# Antibody Fv variants against Pseudomonas Cas2

This site on the CRISPR-associated protein Cas2 from Pseudomonas poses a problem of mixed chemistry. Lysines and arginines lie among acidic and aromatic side chains on helices and strands, so a binder must accommodate both signs of charge while covering nonpolar surface.

Target sequence: MIRVLLTLDLIKSEDERTKFYAFLSEKGWKKTKDVDTVWTITFPELNDGIASSRKEAKVKIRDIFYEAAKKLKLKEISYIAQIGNQEFISRVIEKRNGEYGCFARELYPSKV

Starting antibody Fv: VH: EVTLKESGPALVKPTQTLTLTCTFSGFLLNSYLIAVGWIRQPPGKALEWLANIYVDDEKLYNPSLKNRLTISKDTSKNQVVLTMTNMDPVDTATYYCARIDVGRYIVWGQGTMVTVSS VL: DIQMTQSPSSLSASVGDRVTITCLASEDIVDFLAWYQQKPGKAPKLLIYAAFLLGSGVPSRFSGSGSGTDYTLTISSLQPEDFATYYCQQQRYPPLTFGGGTKVEIK

Predicted complex (target, then binder):
């Protein structure tokens, strides 16, 4: 079993946000009650102790957001995730060269 | 089972337009995560991606060849067509139709060899 | 464009050898890497996707590793049917680009 805790941010209108939230809920994601940008999902068939399961969880998360972005024509989806017991990841989904890609971001600010 | 089969001429003269047809089965082009596209491989050389077409009719071309390529689909026939203008002997290659699982991998057709010579 | 540099361009090995092939991307591709096997006259066949995940029906002697810009395909015990050319390919964003290939030959 792999549990996912994720916070996300969109560049969107209110209408696009409503559609995106409905899309995530249909895919089995659950929005938390008291923290507005936080979502969870559980992958019961994946095993956090197995390296291939951990990698597959990253791919599944990315694929859901790829599909949402392309279907809803979203400008950008940013997310930070904890996937099981792995290190935190920060990703952005945005168009480059006419297709959506998934790109890493710095997790923490750079300051001198 | 996913299959893709390429059809078209084996021999094309310089300056002519190449037209290739891909007929696929075992899947439908009905997902935003799937493209059907074309990739070529000159003899003994690296693979080169050419073009993708998506369920919503969006099209994407290799920028180095953009002015020479046109891709289209006929969803009712499970077909994708590539045209490439102004063929030159350097365009001699095996041309593969491909199902592209976006951000994952490519499922390849068997390929068709196209020779460009006078 | 993301350039993929694959090394070595060829290698000779014996059945049973451990073989490693390296692929370097010109920028971080965030594990969006696939490995293909191609035999003469045949289309490429998927081995590994997402840098790490085995394609369907692929033997467990094939494995992928790496992250960021540096990726490796490993064949733990080379078999007679593994003598082929291997390609890496990035799927982060278009143009989809491939490594130059590594030809694995009988020693």
């Amino acid at each position: 079993m792999i549990r996912v805790l994720l916070t996300l941010d969109l560049i969107k209108s209110e209408d696009e946000r409503t559609k995106f939230y409905a899309f995530l809920s249909e895919k089995g994601w659950k929005k938390t009650k008291d923290v507005d940008t936080v979502w969870t999902i559980t992958f019961p068939e994946l095993n956090d102790g197995i390296a291939s399961s951990r990698k597959e969880a990253k791919v599944k998360i990315r694929d859901i957001f790829y599909e949402a972005a392309k279907k809803l024509k979203l400008k950008e989806i940013s997310y930070i995730a904890q996937i099981g017991n792995q290190e935190f990841i920060s990703r952005v989904i945005e168009k480059r060269n006419g297709e959506y890609g998934c790109f890493a971001r710095e997790l923490y600010p750079s300051k001198v | 089972e996913v299959t893709l089969k390429e059809s078209g001429p084996a021999l094309v003269k310089p300056t002519q337009t190449l037209t290739l047809t891909c007929t696929f089965s075992g899947f439908l082009l009905n997902s935003y995560l799937i493209a059907v596209g074309w990739i070529r491989q000159p003899p003994g050389k690296a693979l080169e991606w050419l073009a993708n077409i998506y369920v919503d009719d969006e099209k994407l071309y290799n920028p180095s060849l953009k002015n020479r390529l046109t891709i289209s689909k006929d969803t009712s026939k499970n077909q994708v067509v590539l045209t490439m203008t102004n063929m030159d002997p350097v365009d001699t290659a095996t041309y593969y139709c491909a199902r592209i699982d976006v951000g994952r991998y490519i499922v390849w057709g068997q390929g068709t060899m196209v020779t460009v010579s006078s | 464009d993301i350039q993929m540099t694959q090394s070595p361009s060829s290698l000779s090995a014996s059945v049973g050898d451990r073989v490693t092939i390296t692929c370097l991307a010109s920028e971080d591709i965030v594990d969006f890497l696939a490995w293909y096997q191609q035999k003469p006259g045949k289309a490429p066949k998927l081995l590994i996707y997402a840098a790490f995940l085995l394609g369907s029906g692929v033997p467990s002697r094939f494995s992928g590793s790496g992250s960021g810009t540096d990726y490796t395909l490993t064949i733990s015990s080379l078999q007679p049917e593994d003598f082929a050319t291997y390609y890496c390919q990035q799927q982060r964003y278009p143009p989809l680009t491939f490594g130059g290939g590594t030809k694995v030959e009988i020693k």

All structures and outcomes here are computed predictions, with nothing measured in a laboratory. Numbering is sequential along each chain. Antibody residues are marked heavy or light, and unmarked residues belong to Cas2. Each design is made from, and compared with, the best so far, called the working design.

## Light F32Q + light F52S

Light Phe32 in CDR-L1 lies against Arg62 and Cys102, while light Phe52 in CDR-L2 covers the target's Ala51, Ser52 and Lys55. With glutamine and serine in their places, interaction with the target is predicted to be strongly favoured, and both mutations are kept.

Light Gln32 hydrogen-bonds to Arg62, Tyr66 and the Cys102 backbone. Light Ser52 only grazes Lys55, which gains a hydrogen bond to the light Ala50 backbone. Polar groups probably suit these basic surroundings better than phenyl rings, although neither mutation can be credited alone.

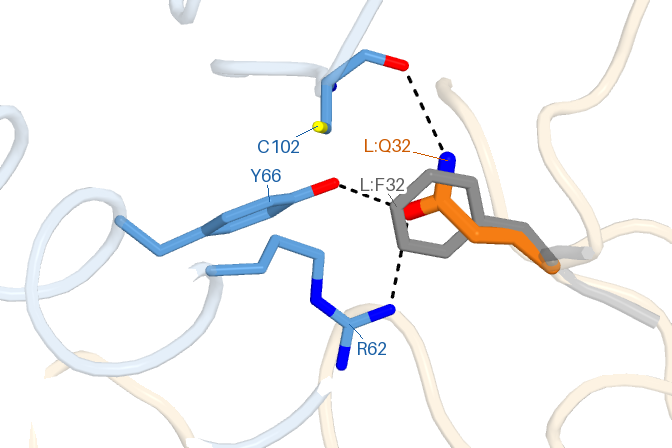
Light F32Q with Arg62, Tyr66 and Cys102, showing the old side chain in gray, the new in orange and target residues in blue. The close-ups each come from a single predicted structure, whose polar contacts are dashed; the discussion ignores those that don't recur across predictions.

## Heavy Y32H

Heavy Tyr32 in CDR-H1 rests on the helical residues Lys70 and Lys71. The expected effect of histidine on affinity is highly detrimental. No reliable binding pose emerges, but the smaller ring may cover the lysines' hydrocarbon stems less well.

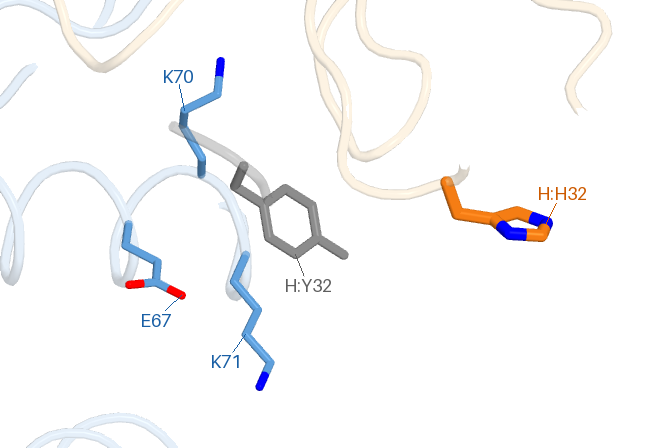
Heavy Y32H, overlaid on the earlier pose, with Glu67, Lys70 and Lys71.

## Heavy V102Q

Heavy Val102 in CDR-H3 contacts Tyr66. The glutamine variant is modelled as a much weaker binder than the working design. Its placement is uncertain; a compact nonpolar side chain plausibly fits the aromatic ring better than a longer amide.

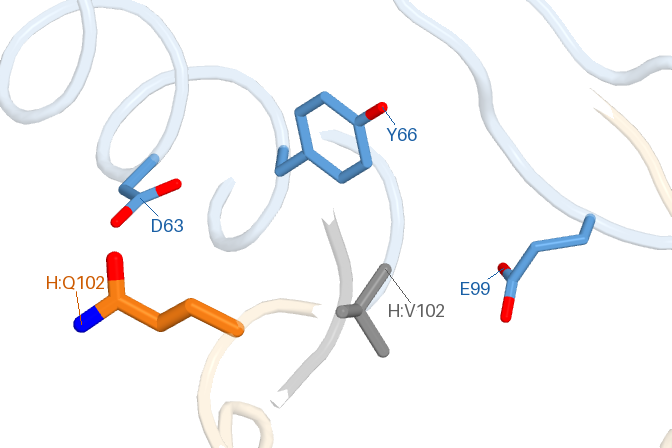
Heavy V102Q, overlaid on the earlier pose, with Asp63, Tyr66 and Glu99.

## Heavy E58D

Heavy Glu58 in CDR-H2 forms a salt bridge with Lys95. Shortened to aspartate, it gives a far weaker predicted binder. Heavy Asp58 retains the charge but has no stable partner, though the contacts alone do not establish why the penalty is so large.

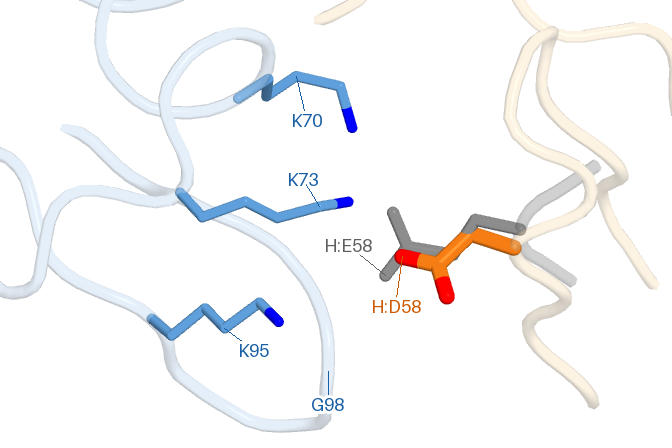
Heavy E58D with Lys70, Lys73, Lys95 and Gly98.

## Heavy E58S

Serine replaces the same Lys95-paired glutamate with a small, neutral side chain. In the predictions, this appears beneficial to binding, and it joins the working design.

Heavy Ser58 makes no lasting contact either. Elsewhere, light Val30 gains contact with Ala104, and heavy Asp56 loses its salt bridge to Lys73. The Lys95 bridge is evidently dispensable, and an unpaired hydroxyl may cost less near the interface than an unpaired carboxylate.

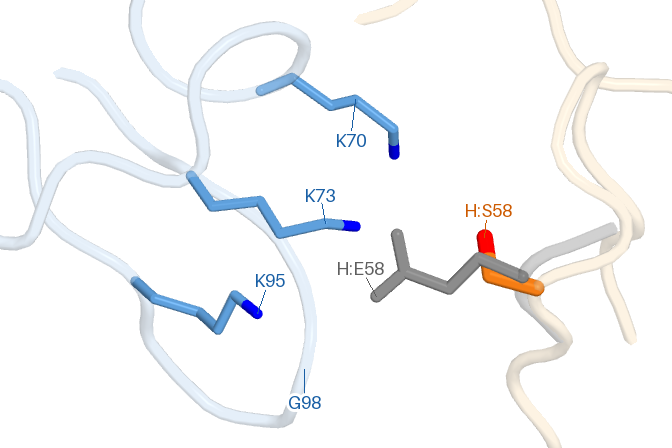
Heavy E58S with Lys70, Lys73, Lys95 and Gly98.

## Heavy G103I

Heavy Gly103 in CDR-H3 hydrogen-bonds through its backbone to Arg62. With isoleucine here, the computed interaction is strongly disfavoured. The complex has no dependable pose, possibly because a branched side chain crowds the loop or restricts its backbone.

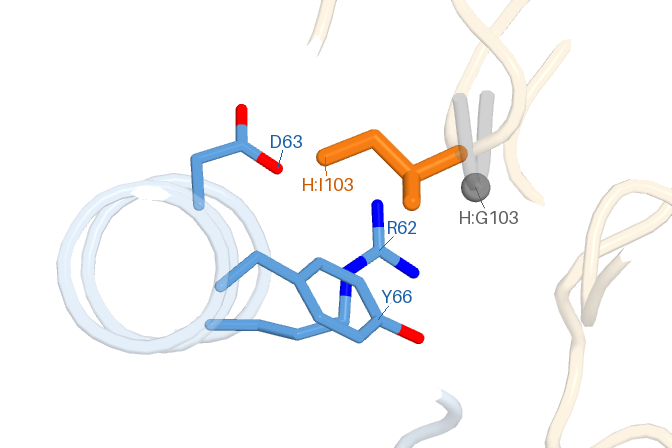
Heavy G103I with Arg62, Asp63 and Tyr66.

## Heavy Y54F

Heavy Tyr54 in CDR-H2 lies against Lys70 and Glu99 and hydrogen-bonds to the latter. The predicted effect of phenylalanine on affinity is severely detrimental. The new contacts are uncertain, but only the hydroxyl is removed, which suggests that its bond to Glu99 matters.

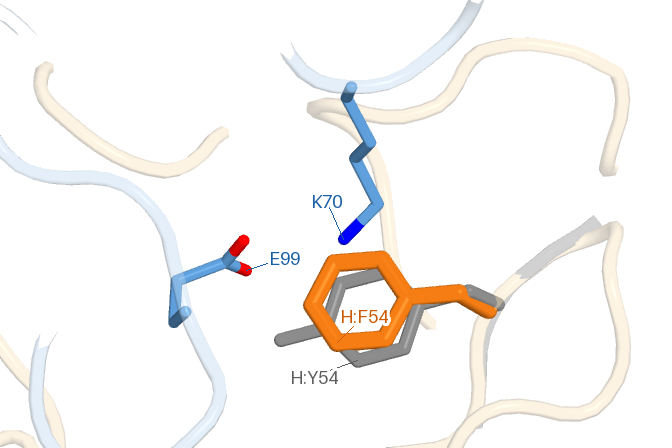
Heavy Y54F, overlaid on the earlier pose, with Lys70 and Glu99.

## Light S52D

Light Ser52 sits just within reach of Lys55. The aspartate variant is expected to bind much more weakly than the working design. No trustworthy pose is available to explain this, and a nearby lysine clearly does not guarantee that an acid will help.

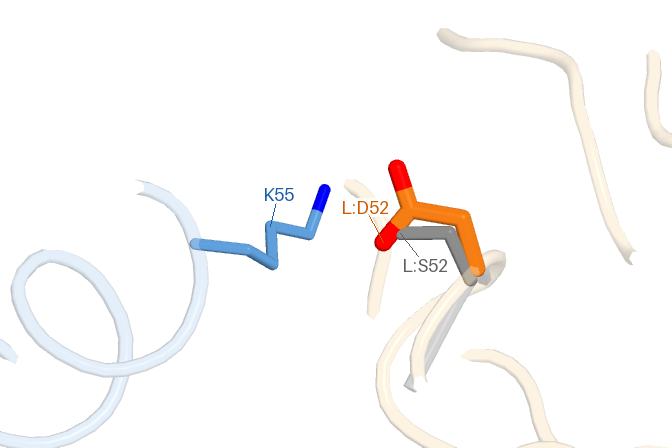
Light S52D with Lys55.

## Heavy Y54K

Lysine replaces the heavy Tyr54 ring that spans Lys70 and Glu99. This variant of the working design is a far weaker binder in the model, and its orientation is unresolved. Lysine could in principle pair with Glu99, but it gives up the flat ring and may repel Lys70.

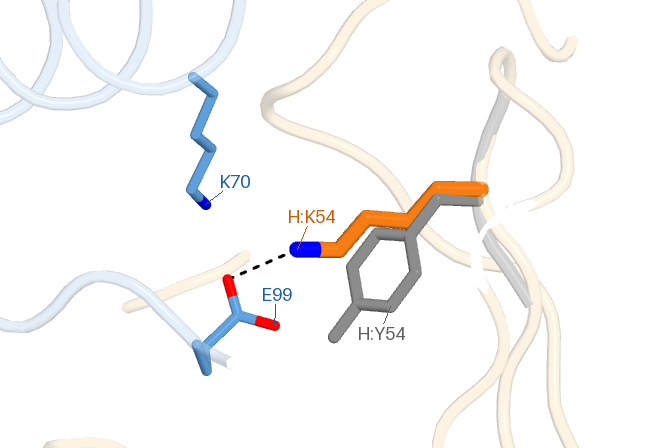
Heavy Y54K with Lys70 and Glu99.

## Heavy G103K

Lysine adds a long, charged side chain at heavy Gly103, whose backbone bonds to Arg62. The mutation appears very detrimental to predicted binding.

Heavy Lys103 reaches Tyr66 and Glu99 and hydrogen-bonds to the Tyr100 backbone. However, the Arg62 bond disappears, as does the packing of heavy Arg104 with Val59 and of light Ala50 with Lys55. Making room for the side chain probably shifts the wider interface.

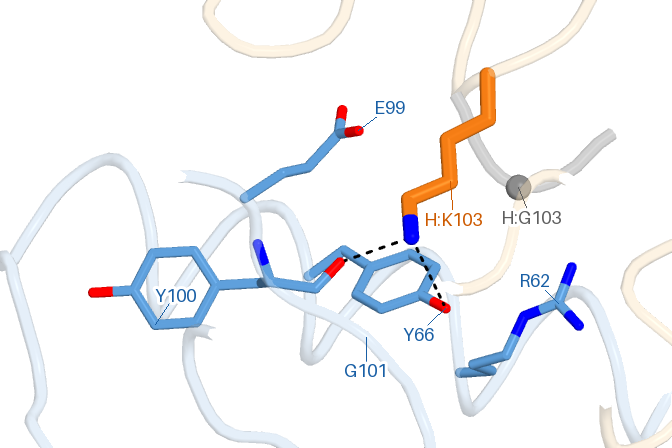
Heavy G103K with Arg62, Tyr66, Glu99, Tyr100 and Gly101.

## Heavy Y54L + light R92N

Heavy Tyr54 engages Lys70 and Glu99, while light Arg92 in CDR-L3 touches Phe103 and lies near the similarly charged Arg96. With leucine and asparagine substituted, interaction is predicted to be heavily disfavoured.

Light Asn92 bonds to the Cys102 backbone, but heavy Leu54 scarcely reaches the tyrosine's partners. Heavy Tyr32 also loses Lys70 and Lys71, and heavy Leu33 loses Glu67. The other substitutions at heavy Tyr54 make leucine the likelier cause, though this design cannot separate the two mutations.

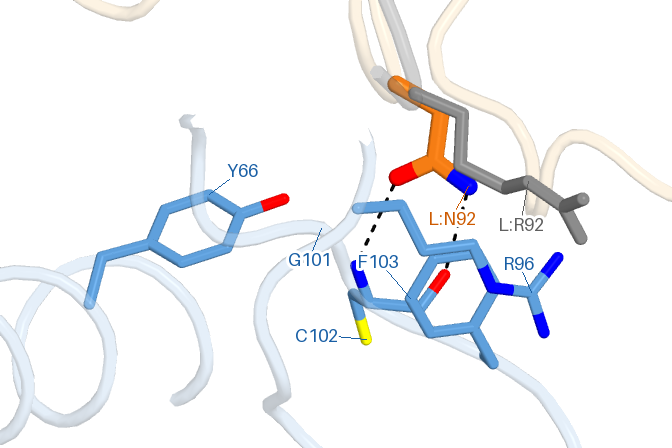
Light R92N with Tyr66, Arg96, Gly101, Cys102 and Phe103.

## Heavy Y54N + light S52N

Asparagine replaces both heavy Tyr54, against Lys70 and Glu99, and light Ser52, beside Lys55. The computed effect on affinity is highly detrimental, and the antibody cannot be placed reliably. Losing the tyrosine may be sufficient explanation, leaving the effect of light Asn52 unknown.

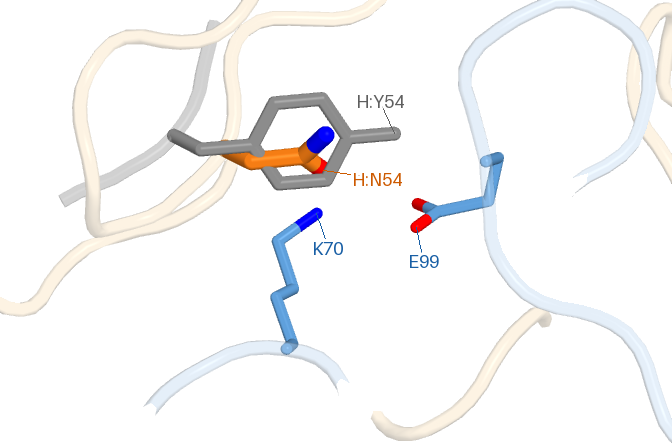
Heavy Y54N, overlaid on the earlier pose, with Lys70 and Glu99.

## Heavy L33K

Heavy Leu33 in CDR-H1 fits against Asp63, Tyr66 and Glu67 on the helix. The lysine variant is a much weaker predicted binder than the working design, with no well-defined pose. Despite the two acids, this spot may depend more on nonpolar fit than on charge pairing.

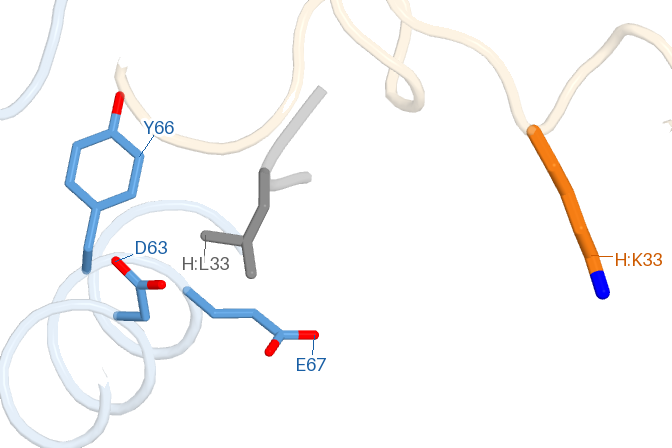
Heavy L33K, overlaid on the earlier pose, with Asp63, Tyr66 and Glu67.

## Light Y93R

Light Tyr93 in CDR-L3 leans on Arg96 and Phe103. With arginine here, the antibody is modelled as a far poorer binder. Light Arg93 merely brushes Asn97, and heavy Arg104 loses contact with Val59. Lost aromatic packing and repulsion from Arg96 are both plausible causes.

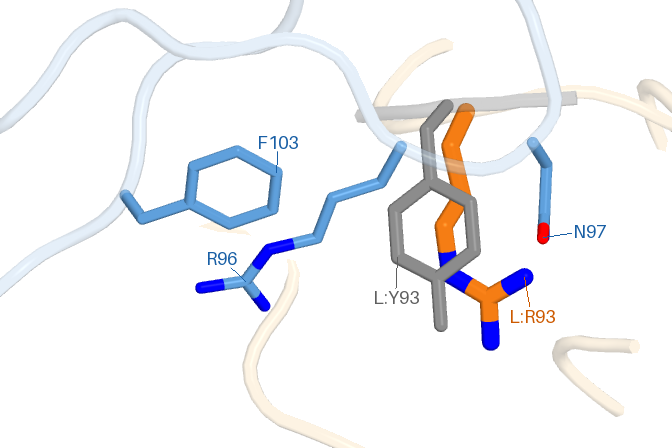
Light Y93R with Arg96, Asn97 and Phe103.

## Heavy L60Y

Heavy Leu60 in CDR-H2 contacts Gly98 and Glu99, where a target loop enters a strand. Tyrosine appears strongly detrimental to modelled binding. It keeps both contacts and adds a hydrogen bond to the Gly98 backbone, while light Ala50 loses its packing with Lys55. These small changes do not readily explain the result.

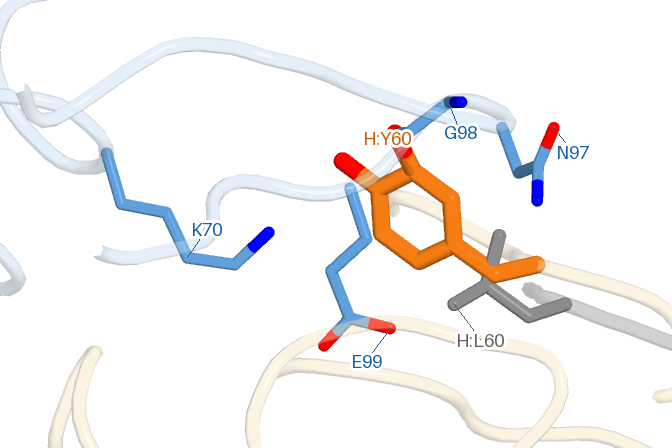
Heavy L60Y with Lys70, Asn97, Gly98 and Glu99.

## Heavy G103L

Leucine replaces heavy Gly103, the backbone partner of Arg62. Interaction with the target is expected to be greatly disfavoured.

Heavy Leu103 preserves the hydrogen bond and adds packing with Arg62 and Tyr66, but light Ala50 no longer rests against Lys55. With three large side chains all faring poorly, the position probably needs glycine's small size or backbone freedom.

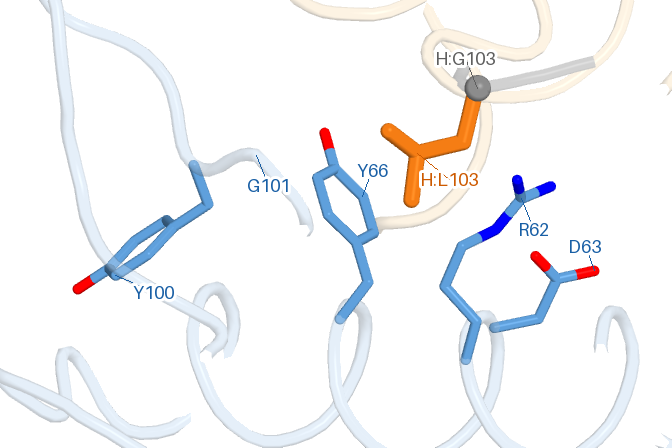
Heavy G103L with Arg62, Asp63, Tyr66, Tyr100 and Gly101.

## Heavy V55H

Heavy Val55 in CDR-H2 has no consistent contact with Cas2. The predicted effect of histidine on affinity is sharply detrimental. Heavy His55 has no regular partner either, so any cause is presumably indirect, perhaps a change in the loop that presents heavy Tyr54.

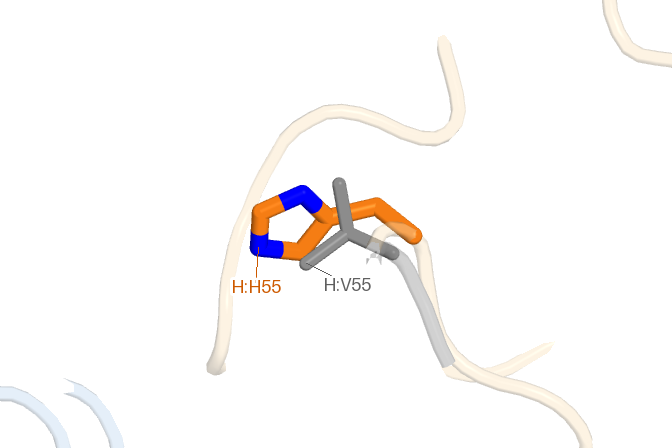
Heavy V55H, with no target residue near enough to draw.

## Light R92Q

Light Arg92 contacts Phe103 while holding its positive charge near Arg96. The glutamine variant is predicted to be a stronger binder than the working design and is kept.

Light Gln92 retains the Phe103 contact and hydrogen-bonds to the Cys102 backbone, although light Gln32 loses its packing with Arg62. The gain probably reflects both relief of repulsion and the new bond to the strand.

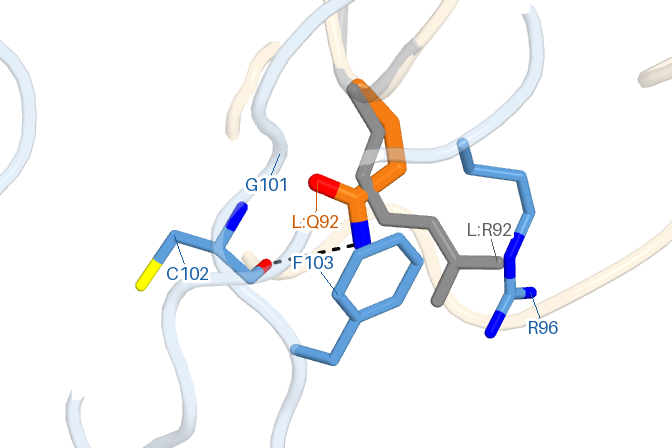
Light R92Q with Arg96, Gly101, Cys102 and Phe103.

## Heavy E58S + light F32Q + light F52S + light R92Q

The best design of the series carries these four mutations. It has a confidently modelled interface and is predicted to bind far better than the starting Fv.

Final sequence: VH: EVTLKESGPALVKPTQTLTLTCTFSGFLLNSYLIAVGWIRQPPGKALEWLANIYVDDSKLYNPSLKNRLTISKDTSKNQVVLTMTNMDPVDTATYYCARIDVGRYIVWGQGTMVTVSS VL: DIQMTQSPSSLSASVGDRVTITCLASEDIVDQLAWYQQKPGKAPKLLIYAASLLGSGVPSRFSGSGSGTDYTLTISSLQPEDFATYYCQQQQYPPLTFGGGTKVEIK

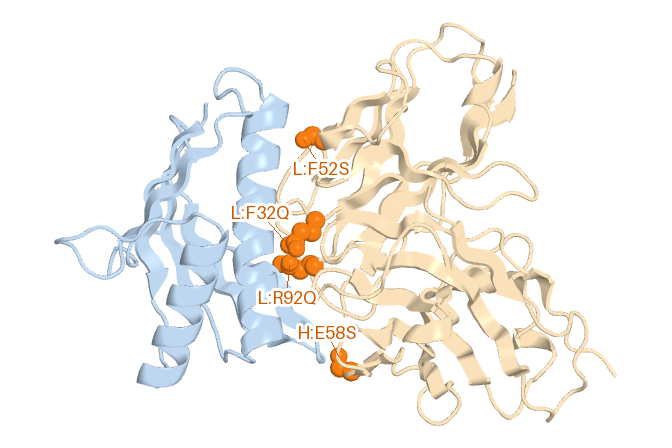
The final complex, with Cas2 in pale blue, the antibody in pale orange and side chains that differ from the start as orange spheres.

On the heavy chain, the predictions favour close aromatic and nonpolar packing. Heavy Tyr32 covers Lys70 and Lys71, and heavy Tyr54 offers both ring and hydroxyl to Glu99. Heavy Leu33 and heavy Val102 meet Tyr66, heavy Leu60 covers Gly98 and Glu99, and heavy Gly103 presents its backbone to Arg62. Small, neutral heavy Ser58 is preferred to either acid.

On the light chain, they favour neutral polar groups near the target's basic residues. Light Gln32 and light Gln92 both bond to the Cys102 backbone, and light Ser52 bonds to Lys55 in the final model, while light Tyr93 supplies a ring against Arg96 and Phe103. Salt bridges from heavy Arg104 to Asp63 and from light Asp31 to Lys55 are also present, though untested by mutation.

The predictions disfavour replacing the contact tyrosines, adding bulk at heavy positions 55, 60, 102 or 103, and introducing a charge merely because an opposite one lies nearby. An extra local contact is no assurance of better predicted binding, particularly when packing elsewhere is lost.